A binder for this site on the CENP-V/GFA domain-containing protein from Enterococcus faced a mixed chemical problem. Aromatic and aliphatic side chains lay among serine hydroxyls and charges of both signs, so covering the nonpolar surface also meant accommodating polar groups that are costly to strip of water.

Target sequence, possibly one domain of the protein: MDVSGSCLCGKVTINLTGVAKEITVCHCSLCQKFHGGPMFALAPCAEDQIALQGAKWLRRYDSSEWAQRGFCSQCGSSLFFYLKEAHTYFFAAGLFGNLPEAVLTEEIYTKDQPHFYHFAEPTTRWQKLQNP

Starting design, a minibinder of 71 residues: GPSVDGFSDKQLQLAFKLLTRAIFENSSDKEVLKAKYRLGMSESPDDYEDIAEKLIELAGPHAEPVVKEVQ

Computed backbone of the complex, before any changes:
């Protein structure tokens, strides 16, 4: 998929090329806090798939030794989860509107899923990470 | 294979960083890229051991030097 999106205020705009259609939902407790609910993560993007404008409004929080979480400094919109050593971004699907080709296929960290919601989509569900 | 039994949370975090680097620098396999898709999305200490076991598995022969270095 080639997709375009933005933060709520529009100061950060993002164009992604060659993104896979499969969406993963992460229910982990930190995603719940950062996103105000589970994270609907787009498939991983390498740096050469990403064109971002408005970088002066992008803030990064070093959430762990191996990861960062990006957000807009003007409106607070949660943008991405970033794996430092893999140079890999997972963008929040909600930034890109309807995404008519996207399919919810997988849920991870369901052990942390709040009891008050469930999805109708037939997904592969993992309590934690997928075992090899 | 290598084990992280008895590692502190700090040792596990350093192991994640170094194992992820080893996987990324030594992999051209789509299966490894798929596994990276989901690695580290939980930053809860409760998940550290399971993440470490997965990273060790993905790093294959590159895991042992990393685990020994962190020890």
């Amino acid at each position: 998929m080639d997709v375009s999106g933005s933060c709520l205020c529009g100061k950060v705009t993002i164009n992604l090329t060659g993104v896979a259609k499969e969406i993963t939902v992460c229910h982990c407790s930190l995603c719940q806090k950062f996103h105000g609910g589970p994270m609907f993560a787009l498939a991983p993007c390498a740096e050469d798939q990403i064109a971002l404008q408005g970088a002066k409004w992008l803030r990064r929080y070093d959430s762990s030794e191996w990861a960062q979480r990006g957000f807009c400094s003007q409106c607070g919109s949660s943008l991405f989860f970033y794996l430092k050593e893999a140079h890999t971004y997972f963008f929040a699907a909600g930034l890109f509107g309807n995404l008519p080709e996207a399919v919810l296929t997988e849920e991870i960290y369901t052990k942390d899923q709040p009891h008050f919601y469930h999805f109708a989509e037939p997904t592969t569900r993992w309590q934690k990470l997928q075992n090899p | 294979g290598p084990s992280v039994d008895g590692f502190s949370d700090k040792q596990l975090q350093l192991a994640f960083k170094l194992l992820t680097r080893a996987i990324f620098e030594n992999s051209s396999d789509k299966e490894v890229l798929k596994a990276k898709y989901r690695l580290g999305m939980s930053e809860s200490p409760d998940d550290y051991e399971d993440i470490a076991e997965k990273l060790i598995e993905l790093a294959g022969p590159h895991a042992e030097p990393v685990v020994k270095e962190v020890q």

Every structure and verdict here came from prediction, and no affinity was measured. In the starting model, binder helix 1 lay against target Glu65, Trp66 and Glu85. Helix 2 and the following loop reached the target strands bearing Arg69, Phe81 and Ile108, while helix 3 ran past target Tyr109 and Lys111. Each mutant was made from the current lead, initially the starting design, and ranked against it.

## Mutant 1: p.Glu43His

Predicted binding deteriorated after p.Glu43His, and the swap was dropped. In the binder loop between helices 2 and 3, Glu43 had hydrogen-bonded to target Ser63 and Ser64 and formed a salt bridge with target Arg69. The mutant could not be placed reliably, so its contacts were unknown, but a largely neutral imidazole was probably a poor substitute for that carboxylate.

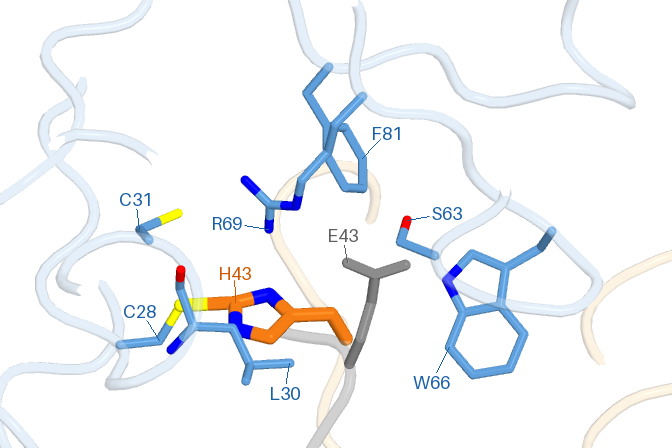
The p.Glu43His swap, with the old side chain in gray, the new one in orange and target residues, including Ser63, Trp66 and Arg69, in blue. Throughout, dashed lines are the polar contacts of just the one model drawn; the text follows the consensus of the predictions, so the two can differ.

## Mutant 2: p.Tyr37Phe and p.Asp47His

With p.Tyr37Phe and p.Asp47His, the modelled interaction was preserved, and the current lead stayed. On binder helix 2, Tyr37 had grazed target Phe90, whereas Phe37 rested against target Leu83. On helix 3, His47 gave up the aspartate's salt bridge to target Lys111 but replaced an approach of like charges at target Asp112 with a hydrogen bond. These gains and losses may have cancelled.

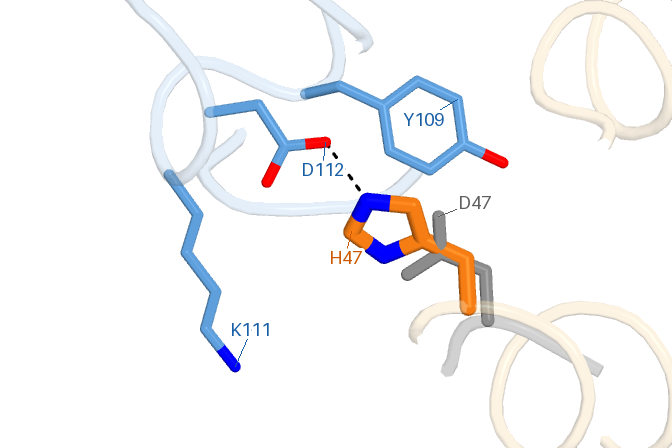
The p.Asp47His swap beside target Tyr109, Lys111 and Asp112.

## Mutant 3: p.Phe16Ile

When p.Phe16Ile was introduced, the computed verdict was a large improvement, and this mutant became the current lead. Both side chains lay against target Trp66 from binder helix 1. Elsewhere, binder Lys36 reached target Thr88, binder Leu39 met target Leu83, and binder Arg38 hydrogen-bonded to the backbone of target Asn131. Salt bridges from binder Arg38 to target Glu106 and binder Asp50 to target Lys128 disappeared. The smaller hydrophobe may have let the binder settle differently around the tryptophan.

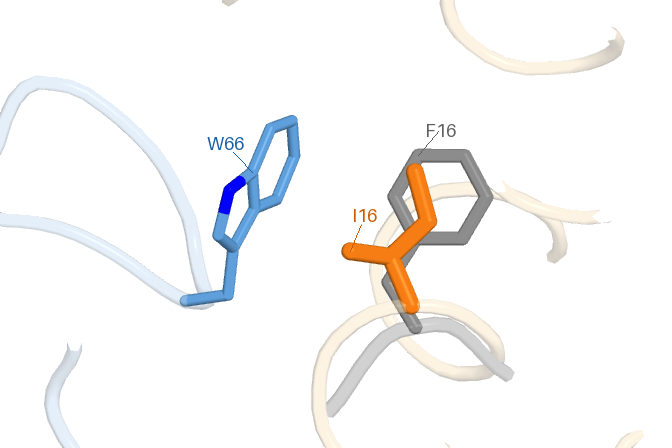
The p.Phe16Ile swap next to target Trp66.

## Mutant 4: p.Lys36Leu and p.Asp47Lys

Computationally, the binder carrying p.Lys36Leu and p.Asp47Lys bound comparably to the current lead, and neither swap was kept. On binder helix 2, Lys36 had touched target Pro44 and Thr88. Leu36 found no consistent partner, although its neighbor Tyr37 gained target Leu83, Thr88 and Phe90. Binder Lys47 paired with target Asp112 where the aspartate had paired with target Lys111, suggesting that these adjacent opposite charges could accommodate either sign.

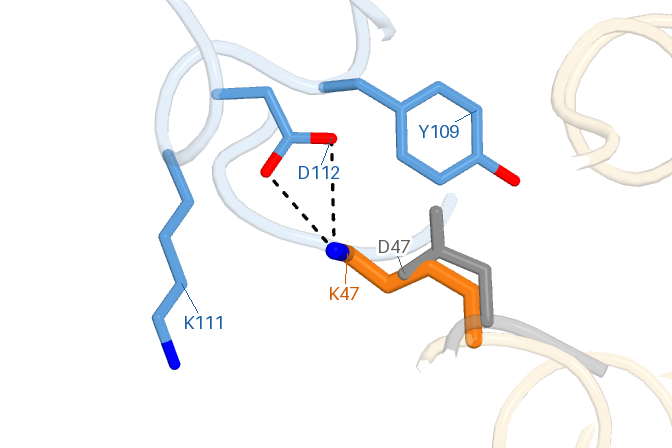
The p.Asp47Lys swap with target Tyr109, Lys111 and Asp112.

## Mutant 5: p.Gly40Ala

Predicted binding remained comparable after p.Gly40Ala, leaving the current lead unchanged. Gly40, near the end of binder helix 2, had only skimmed the target, while Ala40 made a backbone hydrogen bond to target Trp66. Alanine generally favors a helix more than glycine does, but contacts elsewhere were traded: binder Lys17 gained target Glu65, for example, as binder Thr20 lost target Glu85.

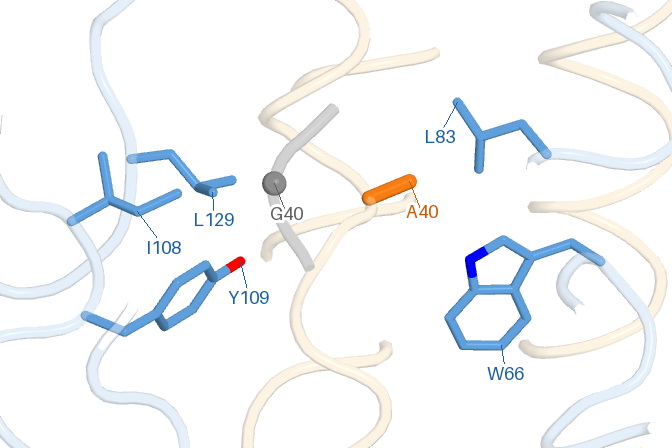
The p.Gly40Ala swap among target Trp66, Leu83, Ile108, Tyr109 and Leu129.

## Mutant 6: p.Gln13Val

In the p.Gln13Val mutant, the predicted interaction was greatly weakened, and the swap was discarded. Gln13 on binder helix 1 had hydrogen-bonded to the backbone of target Glu65. Valine still touched target Glu65 and Trp66, but its short hydrocarbon side chain could not make that bond, which was the likeliest source of the loss.

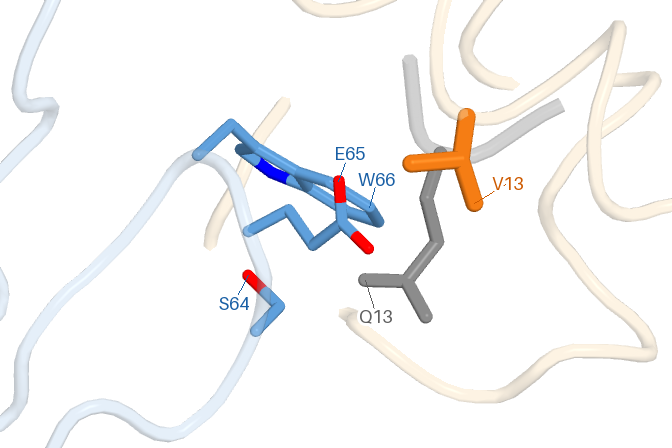
The p.Gln13Val swap beside target Ser64, Glu65 and Trp66.

## Mutant 7: p.Arg21Tyr and p.Asp47Tyr

With p.Arg21Tyr and p.Asp47Tyr introduced, the computed verdict was severe impairment, and both were dropped. On binder helix 1, Tyr21 stayed against target Glu85 but lacked the arginine's salt bridge to it. Binder Tyr47 surrendered the bridge to target Lys111, hydrogen-bonded to target Asp112 and reached target Lys128. Earlier mutants had tolerated losing the Lys111 bridge, which cast suspicion on removing binder Arg21, though neither tyrosine was tested alone.

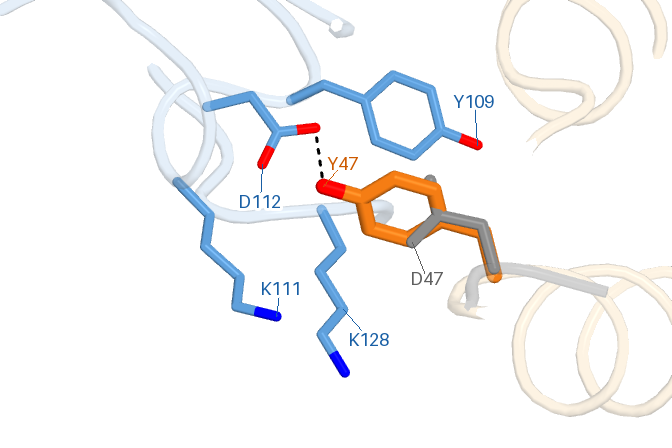
The p.Asp47Tyr swap with target Tyr109, Lys111, Asp112 and Lys128.

## Mutant 8: p.Lys36Val

The binder carrying p.Lys36Val was computed to bind more favorably than the current lead and replaced it. Val36 on binder helix 2 gave up the lysine's contacts with target Pro44 and Thr88 and merely brushed target Leu83, while binder Tyr37 settled against target Leu83, Thr88 and Phe90. Better seating of that ring may have helped. However, the same contacts had appeared without benefit in mutant 4, alongside a second swap, so they did not fully explain the gain.

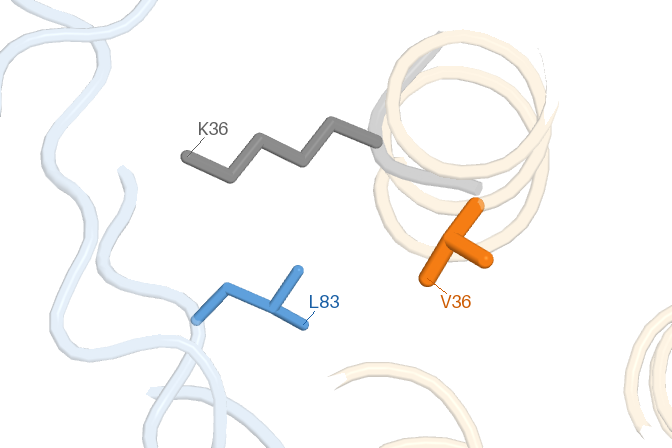
The p.Lys36Val swap near target Leu83, with the old binder superimposed on the new pose.

## Mutant 9: p.Gly40Ala and p.Lys54Ala

Predicted binding improved after p.Gly40Ala and p.Lys54Ala, and both passed into the current lead. Binder Ala40 kept the backbone hydrogen bond to target Trp66 that glycine by now made, and added a nonpolar contact with target Leu83. On binder helix 3, position 54 exchanged a glancing contact with target Leu129 for one with target Gln130. Because p.Gly40Ala alone had been neutral in an earlier background, neither swap could take sole credit.

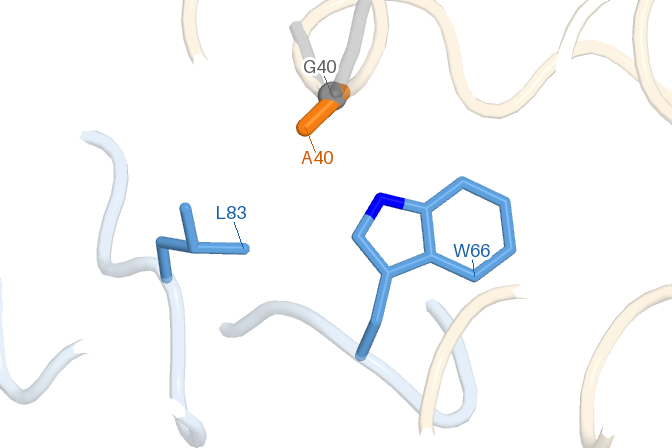
The p.Gly40Ala swap with target Trp66 and Leu83.

## Mutant 10: p.Asp50Ser

In the p.Asp50Ser mutant, the modelled interaction was preserved, and the swap was not adopted. Asp50 on binder helix 3 had leaned on target Leu129, while serine only grazed target Lys128. An aspartate against a leucine probably offered little to lose.

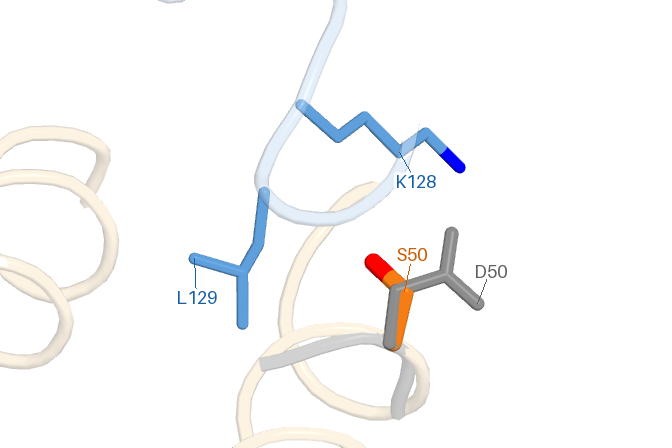
The p.Asp50Ser swap near target Lys128 and Leu129.

## Mutant 11: p.Tyr48Arg

For p.Tyr48Arg, the computed verdict was essentially no change, and the current lead kept its tyrosine. Both residues lay against target Trp66 from binder helix 3. Arginine's long chain and flat guanidinium can sit against an indole, which may explain why it could stand in for an aromatic ring.

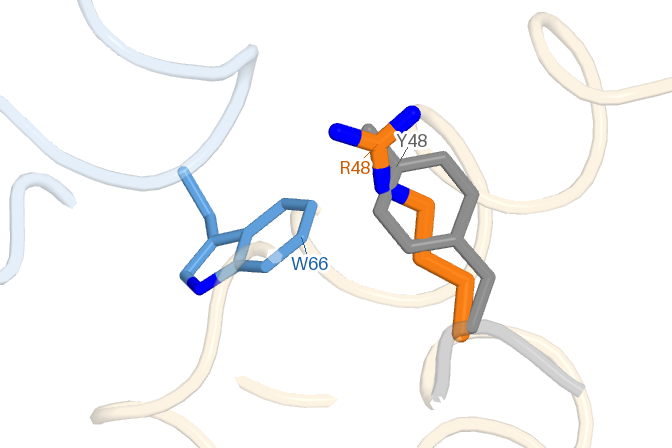
The p.Tyr48Arg swap next to target Trp66.

## Mutant 12: p.Asp50Lys

Computationally, the binder carrying p.Asp50Lys bound much like the current lead, which was retained. Binder Lys50 maintained the contact with target Leu129, and binder Glu43 regained one with target Leu30. Together with the serine result, this suggested that charge mattered little at this spot on helix 3.

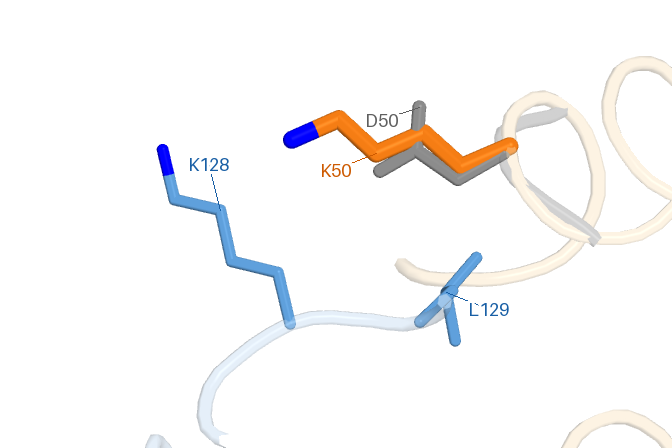
The p.Asp50Lys swap beside target Lys128 and Leu129.

## Mutant 13: p.Arg38Val

Predicted binding deteriorated after p.Arg38Val, so the arginine stayed. From binder helix 2, Arg38 had stretched across target Glu106, Ile108 and Trp126, forming a salt bridge with the glutamate. Valine reached only target Ile108, and the backbone hydrogen bond from binder Met41 to target Arg69 also vanished. This patch appeared to reward length, positive charge or both.

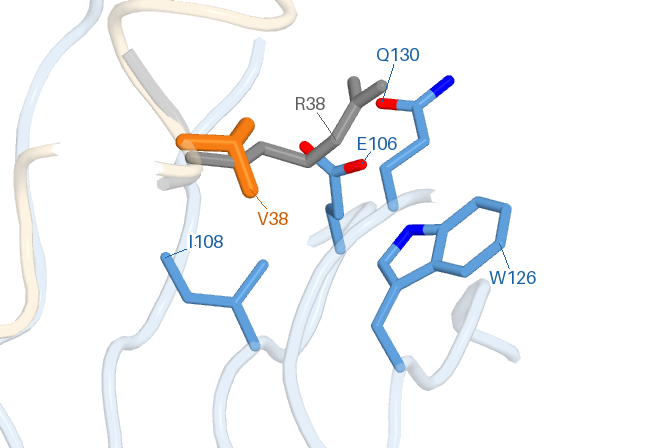
The p.Arg38Val swap among target Glu106, Ile108, Trp126 and Gln130.

## Mutant 14: p.Glu43Lys

In the p.Glu43Lys mutant, the predicted interaction was sharply weakened, and the swap was rejected. Binder Lys43 made only a faint contact with target Leu30, abandoning the glutamate's bonds to target Ser63, Ser64 and Arg69. Binder Met41 also lost its backbone bond to target Arg69, and binder Ser42 left target Cys28. A cation was presumably unwelcome beside that arginine and could not accept the serines' hydrogen bonds.

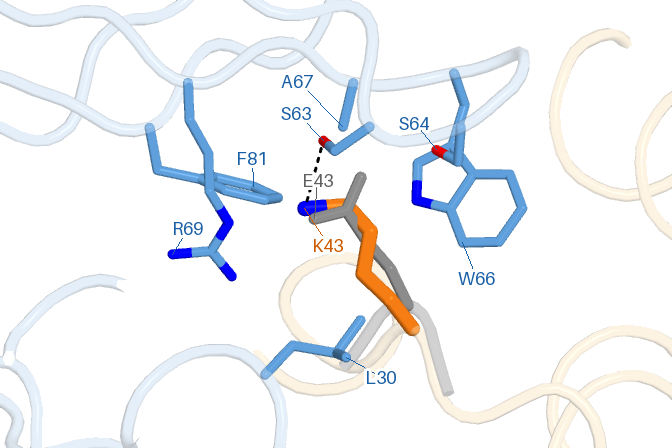
The p.Glu43Lys swap with target residues including Leu30, Ser63, Ser64 and Arg69.

## Mutant 15: p.Ser44Met

When p.Ser44Met was introduced, the computed verdict was a large impairment, and the current lead stood. Ser44 in the binder loop had scarcely met target Ser29 and Leu30, and the mutant gave no trustworthy arrangement, so contacts did not explain the result. Methionine may have been too bulky, or the loop may have depended on serine for its shape.

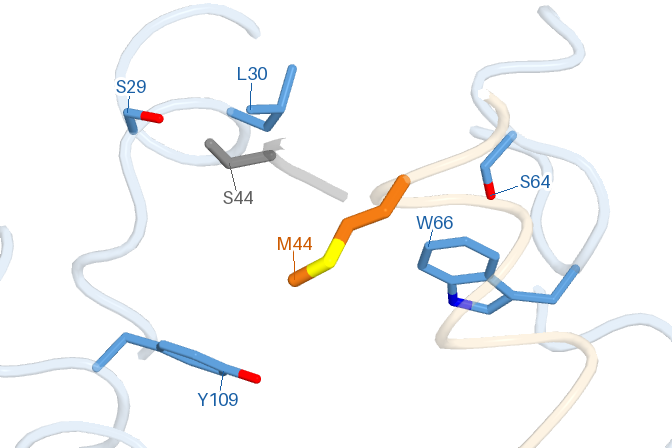
The p.Ser44Met swap, overlaid on the earlier design's pose, near target Ser29, Leu30, Ser64, Trp66 and Tyr109.

## Mutant 16: p.Glu43Leu and p.Asp50Ile

The binder carrying p.Glu43Leu and p.Asp50Ile was computed to bind far less favorably than the current lead and was set aside. Its position on the target was uncertain. Leucine could not reproduce the polar bonds from binder Glu43 to target Ser63, Ser64 and Arg69. Since binder position 50 had tolerated other swaps, the missing glutamate was the likelier cause, although this pair did not isolate it.

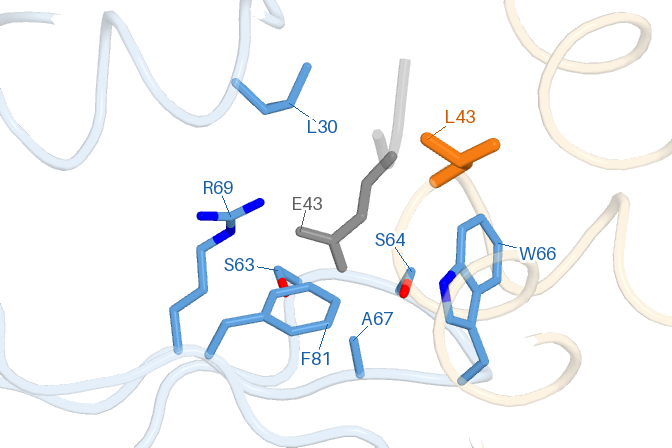
The p.Glu43Leu swap, overlaid on the earlier design's pose, with target residues including Ser63, Ser64, Arg69 and Phe81.

## Mutant 17: p.Ser44Phe and p.Asp47Trp

Predicted binding deteriorated severely after p.Ser44Phe and p.Asp47Trp, and neither was kept. Large rings replaced the binder's small loop serine near target Ser29 and Leu30 and its helix 3 aspartate paired with target Lys111. No dependable complex emerged. Crowding at binder position 44 would fit the methionine result, but the tryptophan could also have contributed.

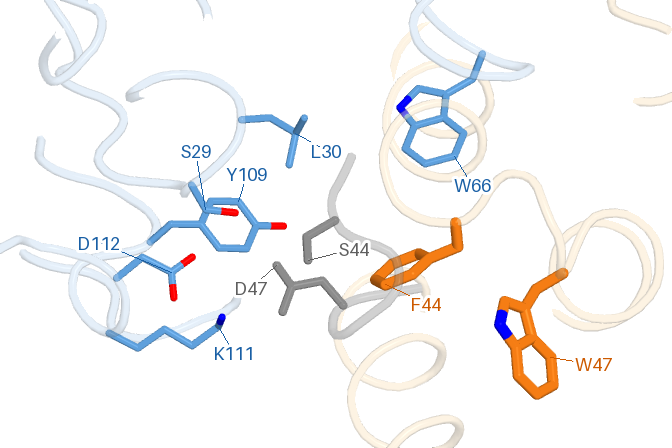
The p.Asp47Trp and p.Ser44Phe swaps, overlaid on the earlier design's pose, near target Ser29, Leu30, Trp66, Tyr109, Lys111 and Asp112.

## Mutant 18: p.Ile16Arg and p.Lys17Arg

With p.Ile16Arg and p.Lys17Arg, the modelled interaction was greatly weakened, and both helix 1 swaps were dropped. Binder Arg16 still touched target Trp66. Binder Arg17 kept the lysine's contacts and added salt bridges to target Glu65 and Glu85, but approached the positive charge of target Lys84. Binder Met41 lost its backbone bond to target Arg69. Repulsion, or the cost of putting a charge in the isoleucine's place, may have outweighed the new bridges.

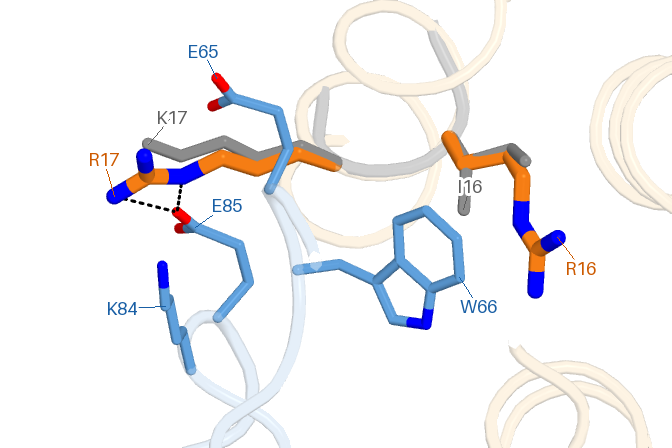
The p.Lys17Arg and p.Ile16Arg swaps beside target Glu65, Trp66, Lys84 and Glu85.

## Mutant 19: p.Met41Glu

For p.Met41Glu, the computed verdict was impairment, and methionine was retained. At the end of binder helix 2, Met41 had nestled among target Cys26, Phe81, Phe90 and Ile108. Glutamate lost target Phe90 but kept the other contacts and the backbone bond to target Arg69. Removing water from a carboxylate in such nonpolar surroundings probably added to the cost.

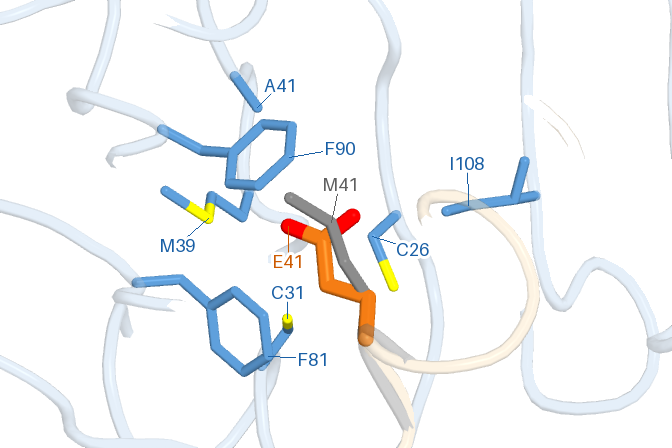
The p.Met41Glu swap among target residues including Cys26, Phe81, Phe90 and Ile108.

## What the predictions favored

Mutant 9 was the best design overall and ranked far above the start, with a confidently predicted interface. It carried p.Phe16Ile, p.Lys36Val, p.Gly40Ala and p.Lys54Ala.

Final sequence: GPSVDGFSDKQLQLAIKLLTRAIFENSSDKEVLKAVYRLAMSESPDDYEDIAEALIELAGPHAEPVVKEVQ

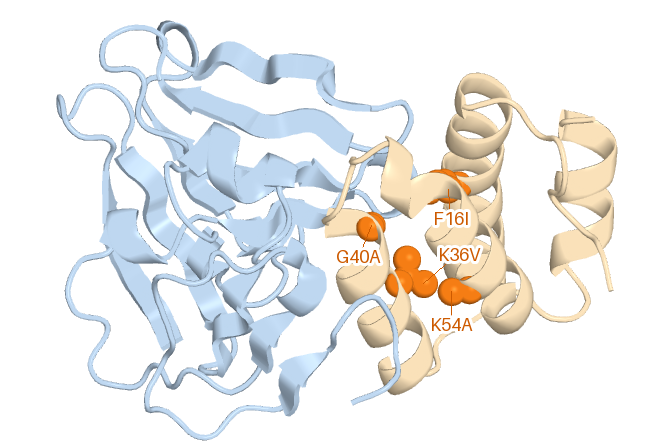
The final complex, with the target in pale blue, the binder in pale orange and side chains that differ from the start as orange spheres.

At the center of the site, the predictions favored a flexible hydrophobe, binder Met41, against target Phe81, Phe90 and Ile108, and a carboxylate, binder Glu43, facing target Ser63, Ser64 and Arg69. Along helix 2, they favored the long, cationic Arg38 by target Glu106, and the compact Val36 and Ala40 in a design where binder Tyr37 covered target Leu83 and Phe90. On helix 1, they favored the aliphatic Ile16 against target Trp66, the amide of Gln13 at the backbone of target Glu65 and, less certainly, Arg21 paired with target Glu85.

Helix 3 was more forgiving, with binder positions 48 and 50 accepting changes of charge and position 47 taking histidine or lysine in paired swaps. The predictions argued against replacing binder Glu43, putting an acid at position 41, enlarging Ser44, shortening Gln13 or Arg38 to valine, or placing arginines together at positions 16 and 17, even when new salt bridges came with them.